Mutations in a nanobody designed against Turicibacter ferredoxin

The nanobody covered a largely helical surface of Turicibacter ferredoxin, toward the C-terminal end of the target sequence, where hydrophobic side chains lay among charged and polar ones. All structures were computed, and every effect on binding was inferred from these models rather than measured.

Target sequence: MSTRYQECVDECLACMKACNFCFNACLIDDHMEPFAHCIHLTKDCADICSFVAKALSSQTNFKNQLCQVCAEICRVCSVECMKHAHTYQHCLRCAQACESCAIACDKVLEVY

Starting nanobody: EVQLVESGGGLVQAGGSLRLSCVASGIRLGKRLLAWYRQPPGNERDWVATIIADLKAYADSVKGRFTVSRDNAKNTLYLQMNSLEPEDTATYYCWDVKNDIWGQGTLVTVSS

Structure prediction before any mutation:
Amino acid sequence: MSTRYQECVDECLACMKACNFCFNACLIDDHMEPFAHCIHLTKDCADICSFVAKALSSQTNFKNQLCQVCAEICRVCSVECMKHAHTYQHCLRCAQACESCAIACDKVLEVY
Amino acid sequence: EVQLVESGGGLVQAGGSLRLSCVASGIRLGKRLLAWYRQPPGNERDWVATIIADLKAYADSVKGRFTVSRDNAKNTLYLQMNSLEPEDTATYYCWDVKNDIWGQGTLVTVSS
């Protein structure tokens, strides 16, 4: 039980870092317009992952609600980042981190 | 070892349909982040579709015509291609994003 929660915290922190890096890389690109959705989604994903990592570490009463939202946002972010992942390494890394985080959130949700 | 094997390609007339299969071994597809790419003759690989869990996204050029799906019992990723156009002519690849594993590809040729 605590191992699953610790894994989720670790994956959320890794996802937050990958999403923040991707956010900045997309923002400073000269051809920023194709990344507009990626910029918004990576910011949302980093914010929710940071919050969930903090909340799980302090044993929130709302783990189910928070992990559900986090997994959904991570999946949406991963799909958006995949649009550019073939060309841009920061998008690929972000999509991979979002996948791992969504899986970790699902594991918390599937334990009754 | 992880392997992906595509099949179902062939020659089809414009307006026709094909279903591509990508059979995985060495991993369970589950809710994984998976993608279809295609490489037109003499060109770079282009993103076609992505799936993670039940969430799907498509390139604008194929929206409404292509559907990605997976069958976990058969450990197989599918791409249903309808209303095919000559511009869809390409070698189609499936991609397991986490492991960075590509299949060998299956050729689709759309005539006239």

Residues were numbered sequentially along each chain, not by an antibody scheme. Each candidate was built from and compared with the template, the best design up to that point, which was initially the starting nanobody.

Candidate 1 combined Leu33His in CDR1 with Ala57Tyr in CDR2, and the modelled interaction became much weaker. Leu33 had rested against target Met82, Ala95 and Glu99, with a backbone hydrogen bond to Glu99. Histidine kept that bond and added one to target Ser78, but lost Ala95. Tyr57 pressed against target Val79, which alanine had only grazed, while binder Leu55 lost target Val76. A polar ring may have suited the partly hydrophobic site at 33 poorly, although either mutation could have been responsible.

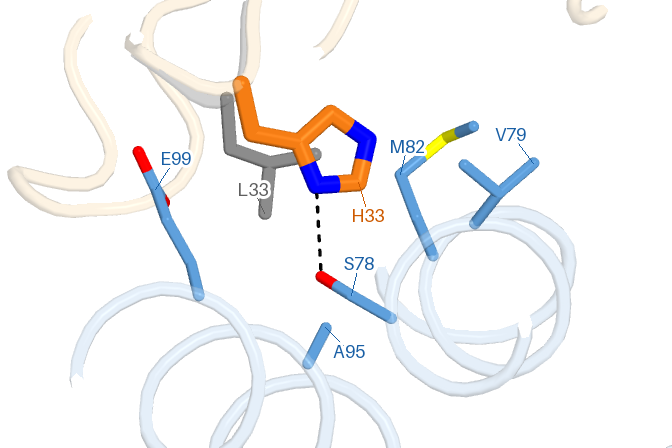
Leu33His with target Ser78, Val79, Met82, Ala95 and Glu99; in the close-ups the old side chain is gray, the new one orange and the target's residues blue. Dashes in these pictures mark polar contacts in a single prediction; the description keeps to bonds found in a majority of the models.

Candidate 2, with Leu33Phe and Ala35Met in CDR1, gave a far weaker modelled interaction. Both original residues had lain near target Met82, Ala35 only marginally. The variant could not be placed reliably, so its contacts were unknown, but enlarging both side chains may have crowded that methionine.

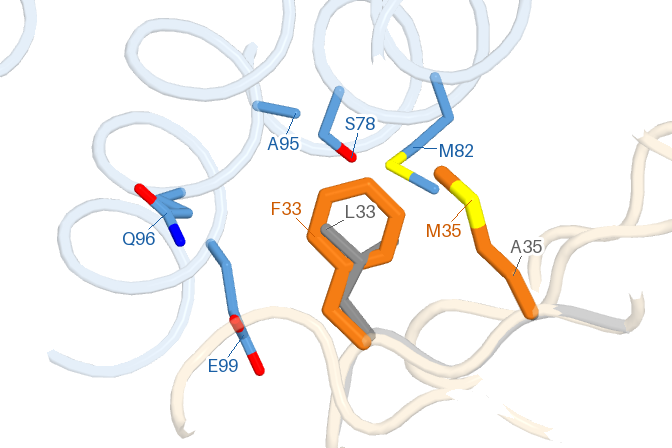
Leu33Phe and Ala35Met, overlaid on the earlier pose, near target Met82, Ala95 and Glu99.

In candidate 3, Ala57Ser in CDR2 and Lys98Gln in CDR3 strengthened the modelled interaction. Ser57 settled against target Val79. Lys98 had only brushed target Gln96, Glu99 and Ser100, whereas glutamine hydrogen-bonded to the Gln96 backbone and to Ser100. Its amide, able to donate and accept hydrogen bonds, plausibly suited this polar patch, though neither mutation was tested alone. Both entered the template.

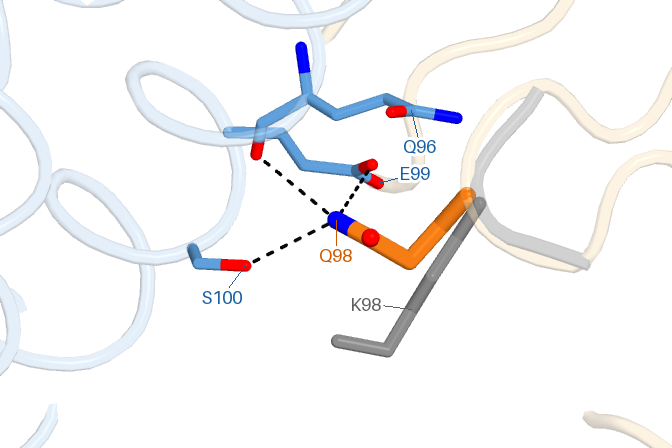
Lys98Gln beside target Gln96, Glu99 and Ser100.

Candidate 4 carried Leu33Ile and Leu55Ile, the latter in CDR2, and the modelled interaction weakened sharply. Both isoleucines kept the leucines' partners, which for position 55 were target Arg75, Val76 and Val79. Binder Gln98, however, lost its hydrogen bond to the target Gln96 backbone. Branching nearer the main chain might have shifted the fit, but so similar a set of contacts did not readily explain so large a loss.

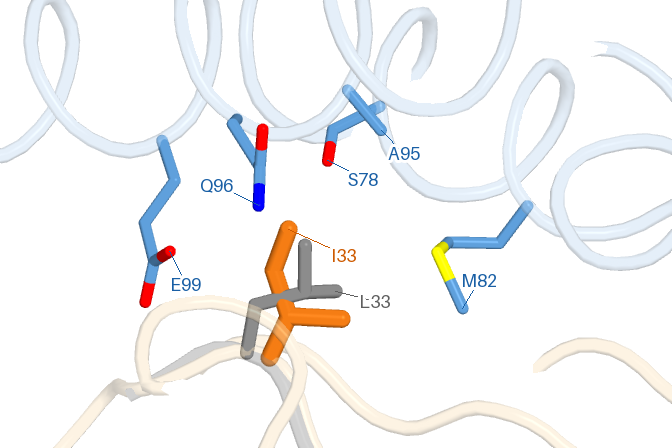
Leu33Ile among target Ser78, Met82, Ala95, Gln96 and Glu99.

Ser57Asp and Trp95Ser, in CDR3, left the modelled interaction of candidate 5 much weaker. Ser57 had touched target Val79, and Trp95 had lain against target Met82 and Leu92. No dependable arrangement of the complex emerged. Both replacements put more polar groups beside hydrophobic surface, but their effects could not be separated.

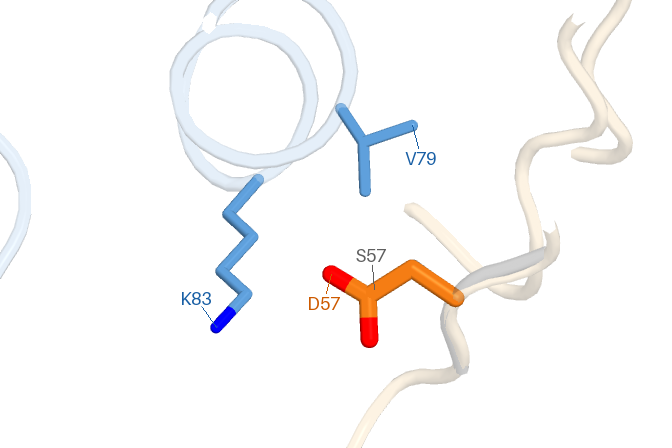
Ser57Asp, overlaid on the earlier pose, with target Val79 and Lys83.

Candidate 6 paired Ile52Thr with Ser57Ile in CDR2, and the modelled interaction was again far weaker. Ile52 had bridged target Arg75 and Glu99; the smaller threonine kept Arg75 but exchanged Glu99 for Val79. Ile57 retained target Val79 and also reached Lys83. Lost packing against Glu99 was one possible cause, confounded by the change at 57.

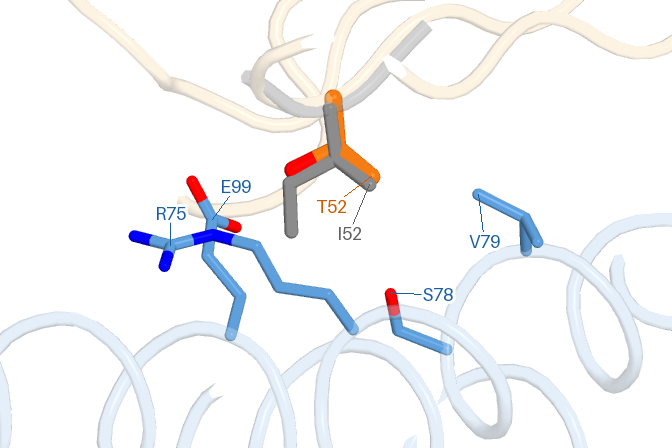
Ile52Thr with target Arg75, Ser78, Val79 and Glu99.

Leu33Thr alone, in candidate 7, greatly weakened the modelled interaction. The prediction gave no trustworthy placement. Shorter and more polar than leucine, threonine probably could not fill the space between target Met82, Ala95 and Glu99.

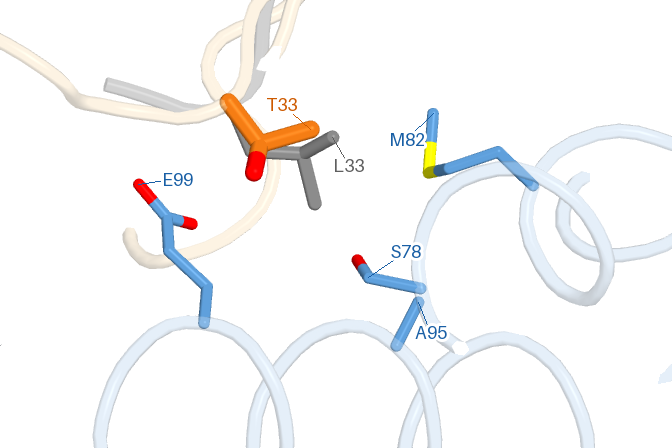
Leu33Thr near target Ser78, Met82, Ala95 and Glu99.

Candidate 8 isolated Ser57Ile, and the modelled interaction came out much weaker. Isoleucine added target Lys83 to the Val79 contact, and binder Thr50 and Ile52 also met Val79. These extra contacts did not explain the loss; a branched hydrophobic side chain may have disturbed the seating of CDR2. This mutation could therefore have accounted for candidate 6 by itself.

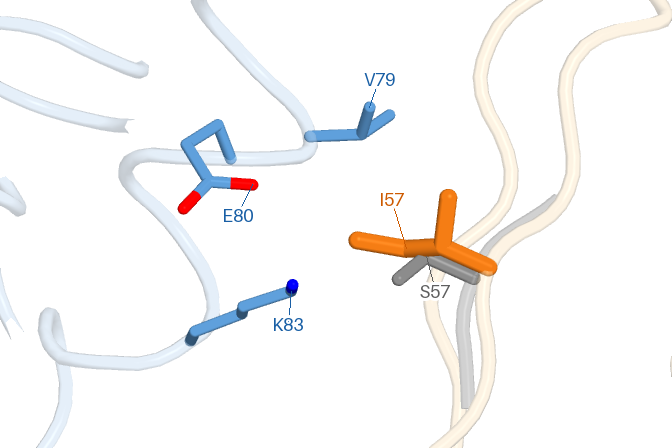
Ser57Ile beside target Val79, Glu80 and Lys83.

With Trp95Met, candidate 9 had a stronger modelled interaction. Tryptophan had contacted target Met82 and Leu92, whereas methionine made no persistent contact with the target, so the contacts offered no direct explanation. A slimmer, flexible but still hydrophobic residue may have let its neighbours settle better. Met95 was carried into the template.

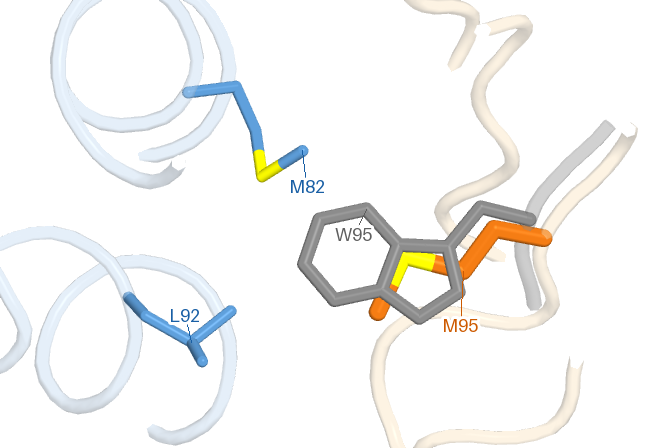
Trp95Met with target Met82 and Leu92.

Thr50Trp in CDR2 made the modelled interaction far weaker in candidate 10. Threonine had sat against target Met82, and the variant's position on the target was left uncertain. The indole ring was probably too large for that space.

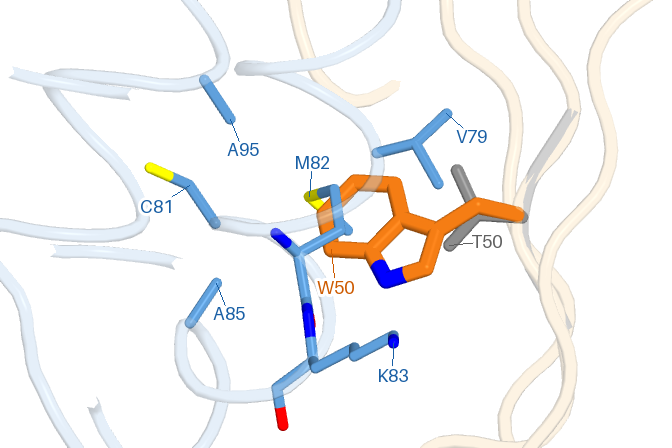
Thr50Trp, overlaid on the earlier pose, near target Val79, Met82, Lys83 and Ala95.

Candidate 11 introduced Leu55Val and, in CDR3, Val97Met, with a large drop in the strength of the modelled interaction. Leu55 had contacted target Arg75 and Val76, while Val97 had touched target Met82 and hydrogen-bonded through its backbone to Gln96. No reliable complex was obtained. The longer methionine might have disrupted that close approach, but shortening residue 55 could also have contributed.

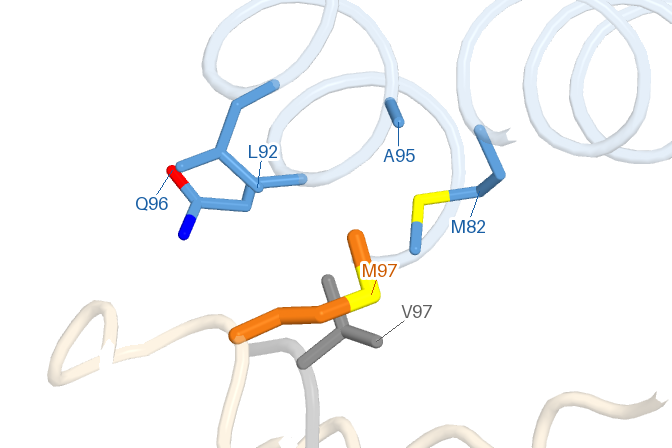
Val97Met among target Met82, Leu92, Ala95 and Gln96.

For candidate 12, Leu33Asn produced a much weaker modelled interaction. Here too the binder could not be positioned with confidence. Asparagine resembles leucine in outline, which suggested that the site by target Met82 and Ala95 required hydrophobic character as well as shape.

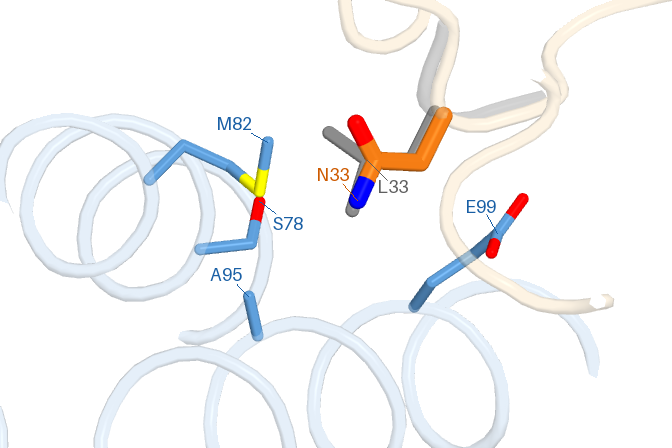
Leu33Asn, overlaid on the earlier pose, with target Ser78, Met82, Ala95 and Glu99.

The modelled interaction weakened greatly with Ile52Leu, candidate 13. Where isoleucine had lain against target Arg75 and Glu99, leucine only skimmed Ser78 and Glu99. Binder Ala53 lost target Arg75, and binder Lys31 lost both its salt bridge to target Asp106 and its like-charge approach to Arg75. Moving a single branch point thus appeared to have altered how both CDR1 and CDR2 met the target.

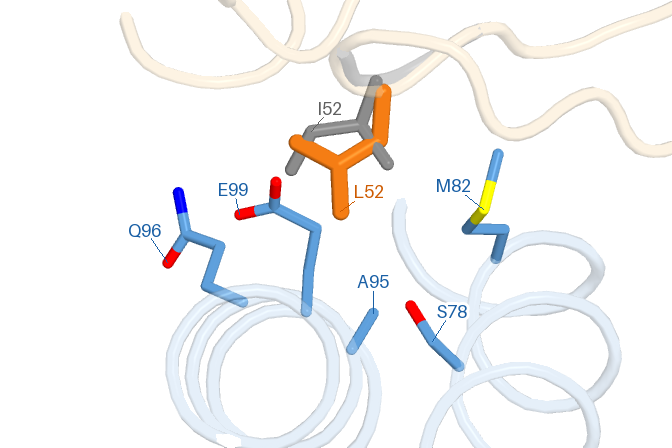
Ile52Leu, with the old binder overlaid on the new pose, near target Ser78, Met82 and Glu99.

Candidate 14 combined Gly30Lys in CDR1 with Asp100Glu in CDR3, and the modelled interaction grew stronger. Neither original residue had made a lasting target contact. Lys30 only grazed target Tyr112, but Glu100 lay against target Leu92, formed a salt bridge with Arg93 and hydrogen-bonded to Gln96. Binder Leu33 gained target Ser78, while binder Ala53 drew back from target Arg75. Glutamate's extra methylene probably brought its charge within reach, although the mutations were tested only together. Both joined the template.

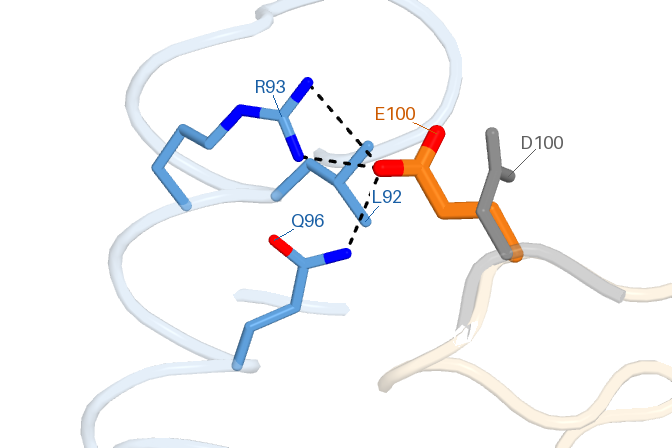
Asp100Glu with target Leu92, Arg93 and Gln96.

Leu55Val and Ser57Glu left the modelled interaction of candidate 15 essentially unchanged. Valine preserved the contacts with target Arg75, Val76 and Val79, while Glu57 kept Val79 and added a salt bridge to target Lys83. That bridge may have been worth little, or may have offset a cost of valine. Tolerance of Val55 here cast suspicion on Val97Met in candidate 11, although the backgrounds differed. The template was retained.

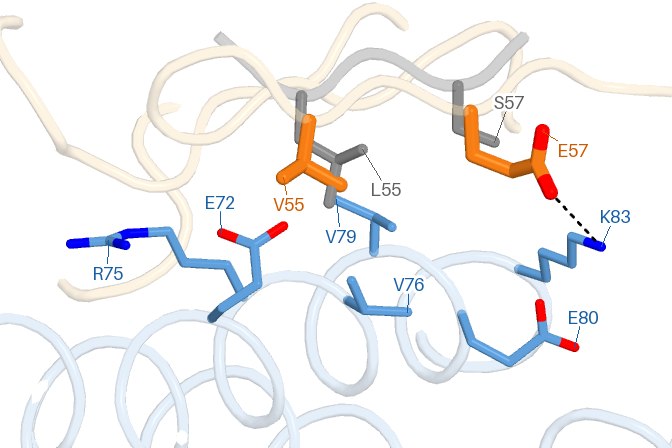
Leu55Val and Ser57Glu near target Arg75, Val76, Val79 and Lys83.

In candidate 16, Arg32Val in CDR1 and Ala53Val in CDR2 made the modelled interaction much weaker. Arg32 had formed a salt bridge with target Glu99, and Ala53 had been at the fringe of target Arg75. The variant yielded no convincing placement. Valine could not replace the charge pairing, a plausible cause, but added bulk at 53 was not excluded.

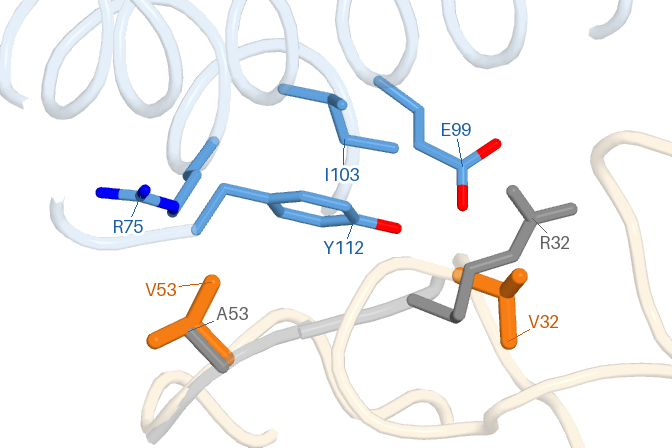
Arg32Val and Ala53Val, overlaid on the earlier pose, near target Arg75, Glu99, Ile103 and Tyr112.

The best design overall was candidate 14, which carried Gly30Lys, Ala57Ser, Trp95Met, Lys98Gln and Asp100Glu. Its interface was predicted with confidence, and its modelled interaction was far stronger than that of the starting nanobody.

Final nanobody: EVQLVESGGGLVQAGGSLRLSCVASGIRLKKRLLAWYRQPPGNERDWVATIIADLKSYADSVKGRFTVSRDNAKNTLYLQMNSLEPEDTATYYCMDVQNEIWGQGTLVTVSS

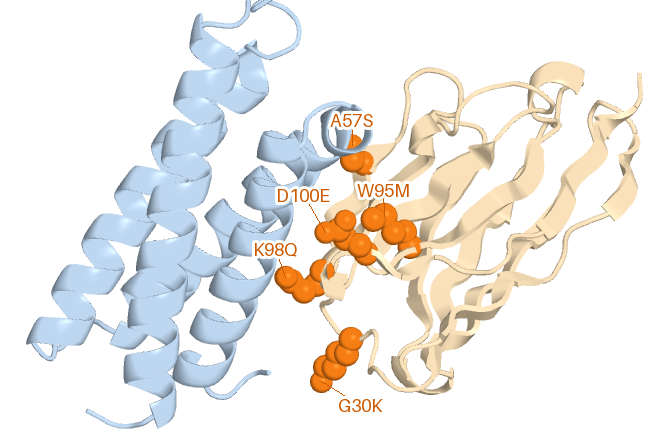
The whole final complex, with the target pale blue, the binder pale orange and the side chains that differ from the start as orange spheres.

The predictions favored closely fitted side chains around target Met82, supplied by binder Leu33, Thr50 and Val97, with framework Tyr37, Arg45 and Trp47 covering the neighbouring target Lys83 and His86. They favored leucine at 33 and isoleucine specifically at 52, between target Arg75 and Glu99. An aliphatic residue at 55 covered target Arg75, Val76 and Val79, while serine, or possibly glutamate, suited 57. Methionine was preferred to tryptophan at 95.

Around this core, the favored designs offered complementary polar groups: binder Lys31 to target Asp106, Arg32 to target Glu99, Gln98 to target Gln96 and Ser100, and Glu100 to target Arg93 and Gln96. The predictions argued against small polar residues at 33, tryptophan at 50, leucine at 52 and isoleucine at 57, and less conclusively against enlarging 97 or removing the charge at 32.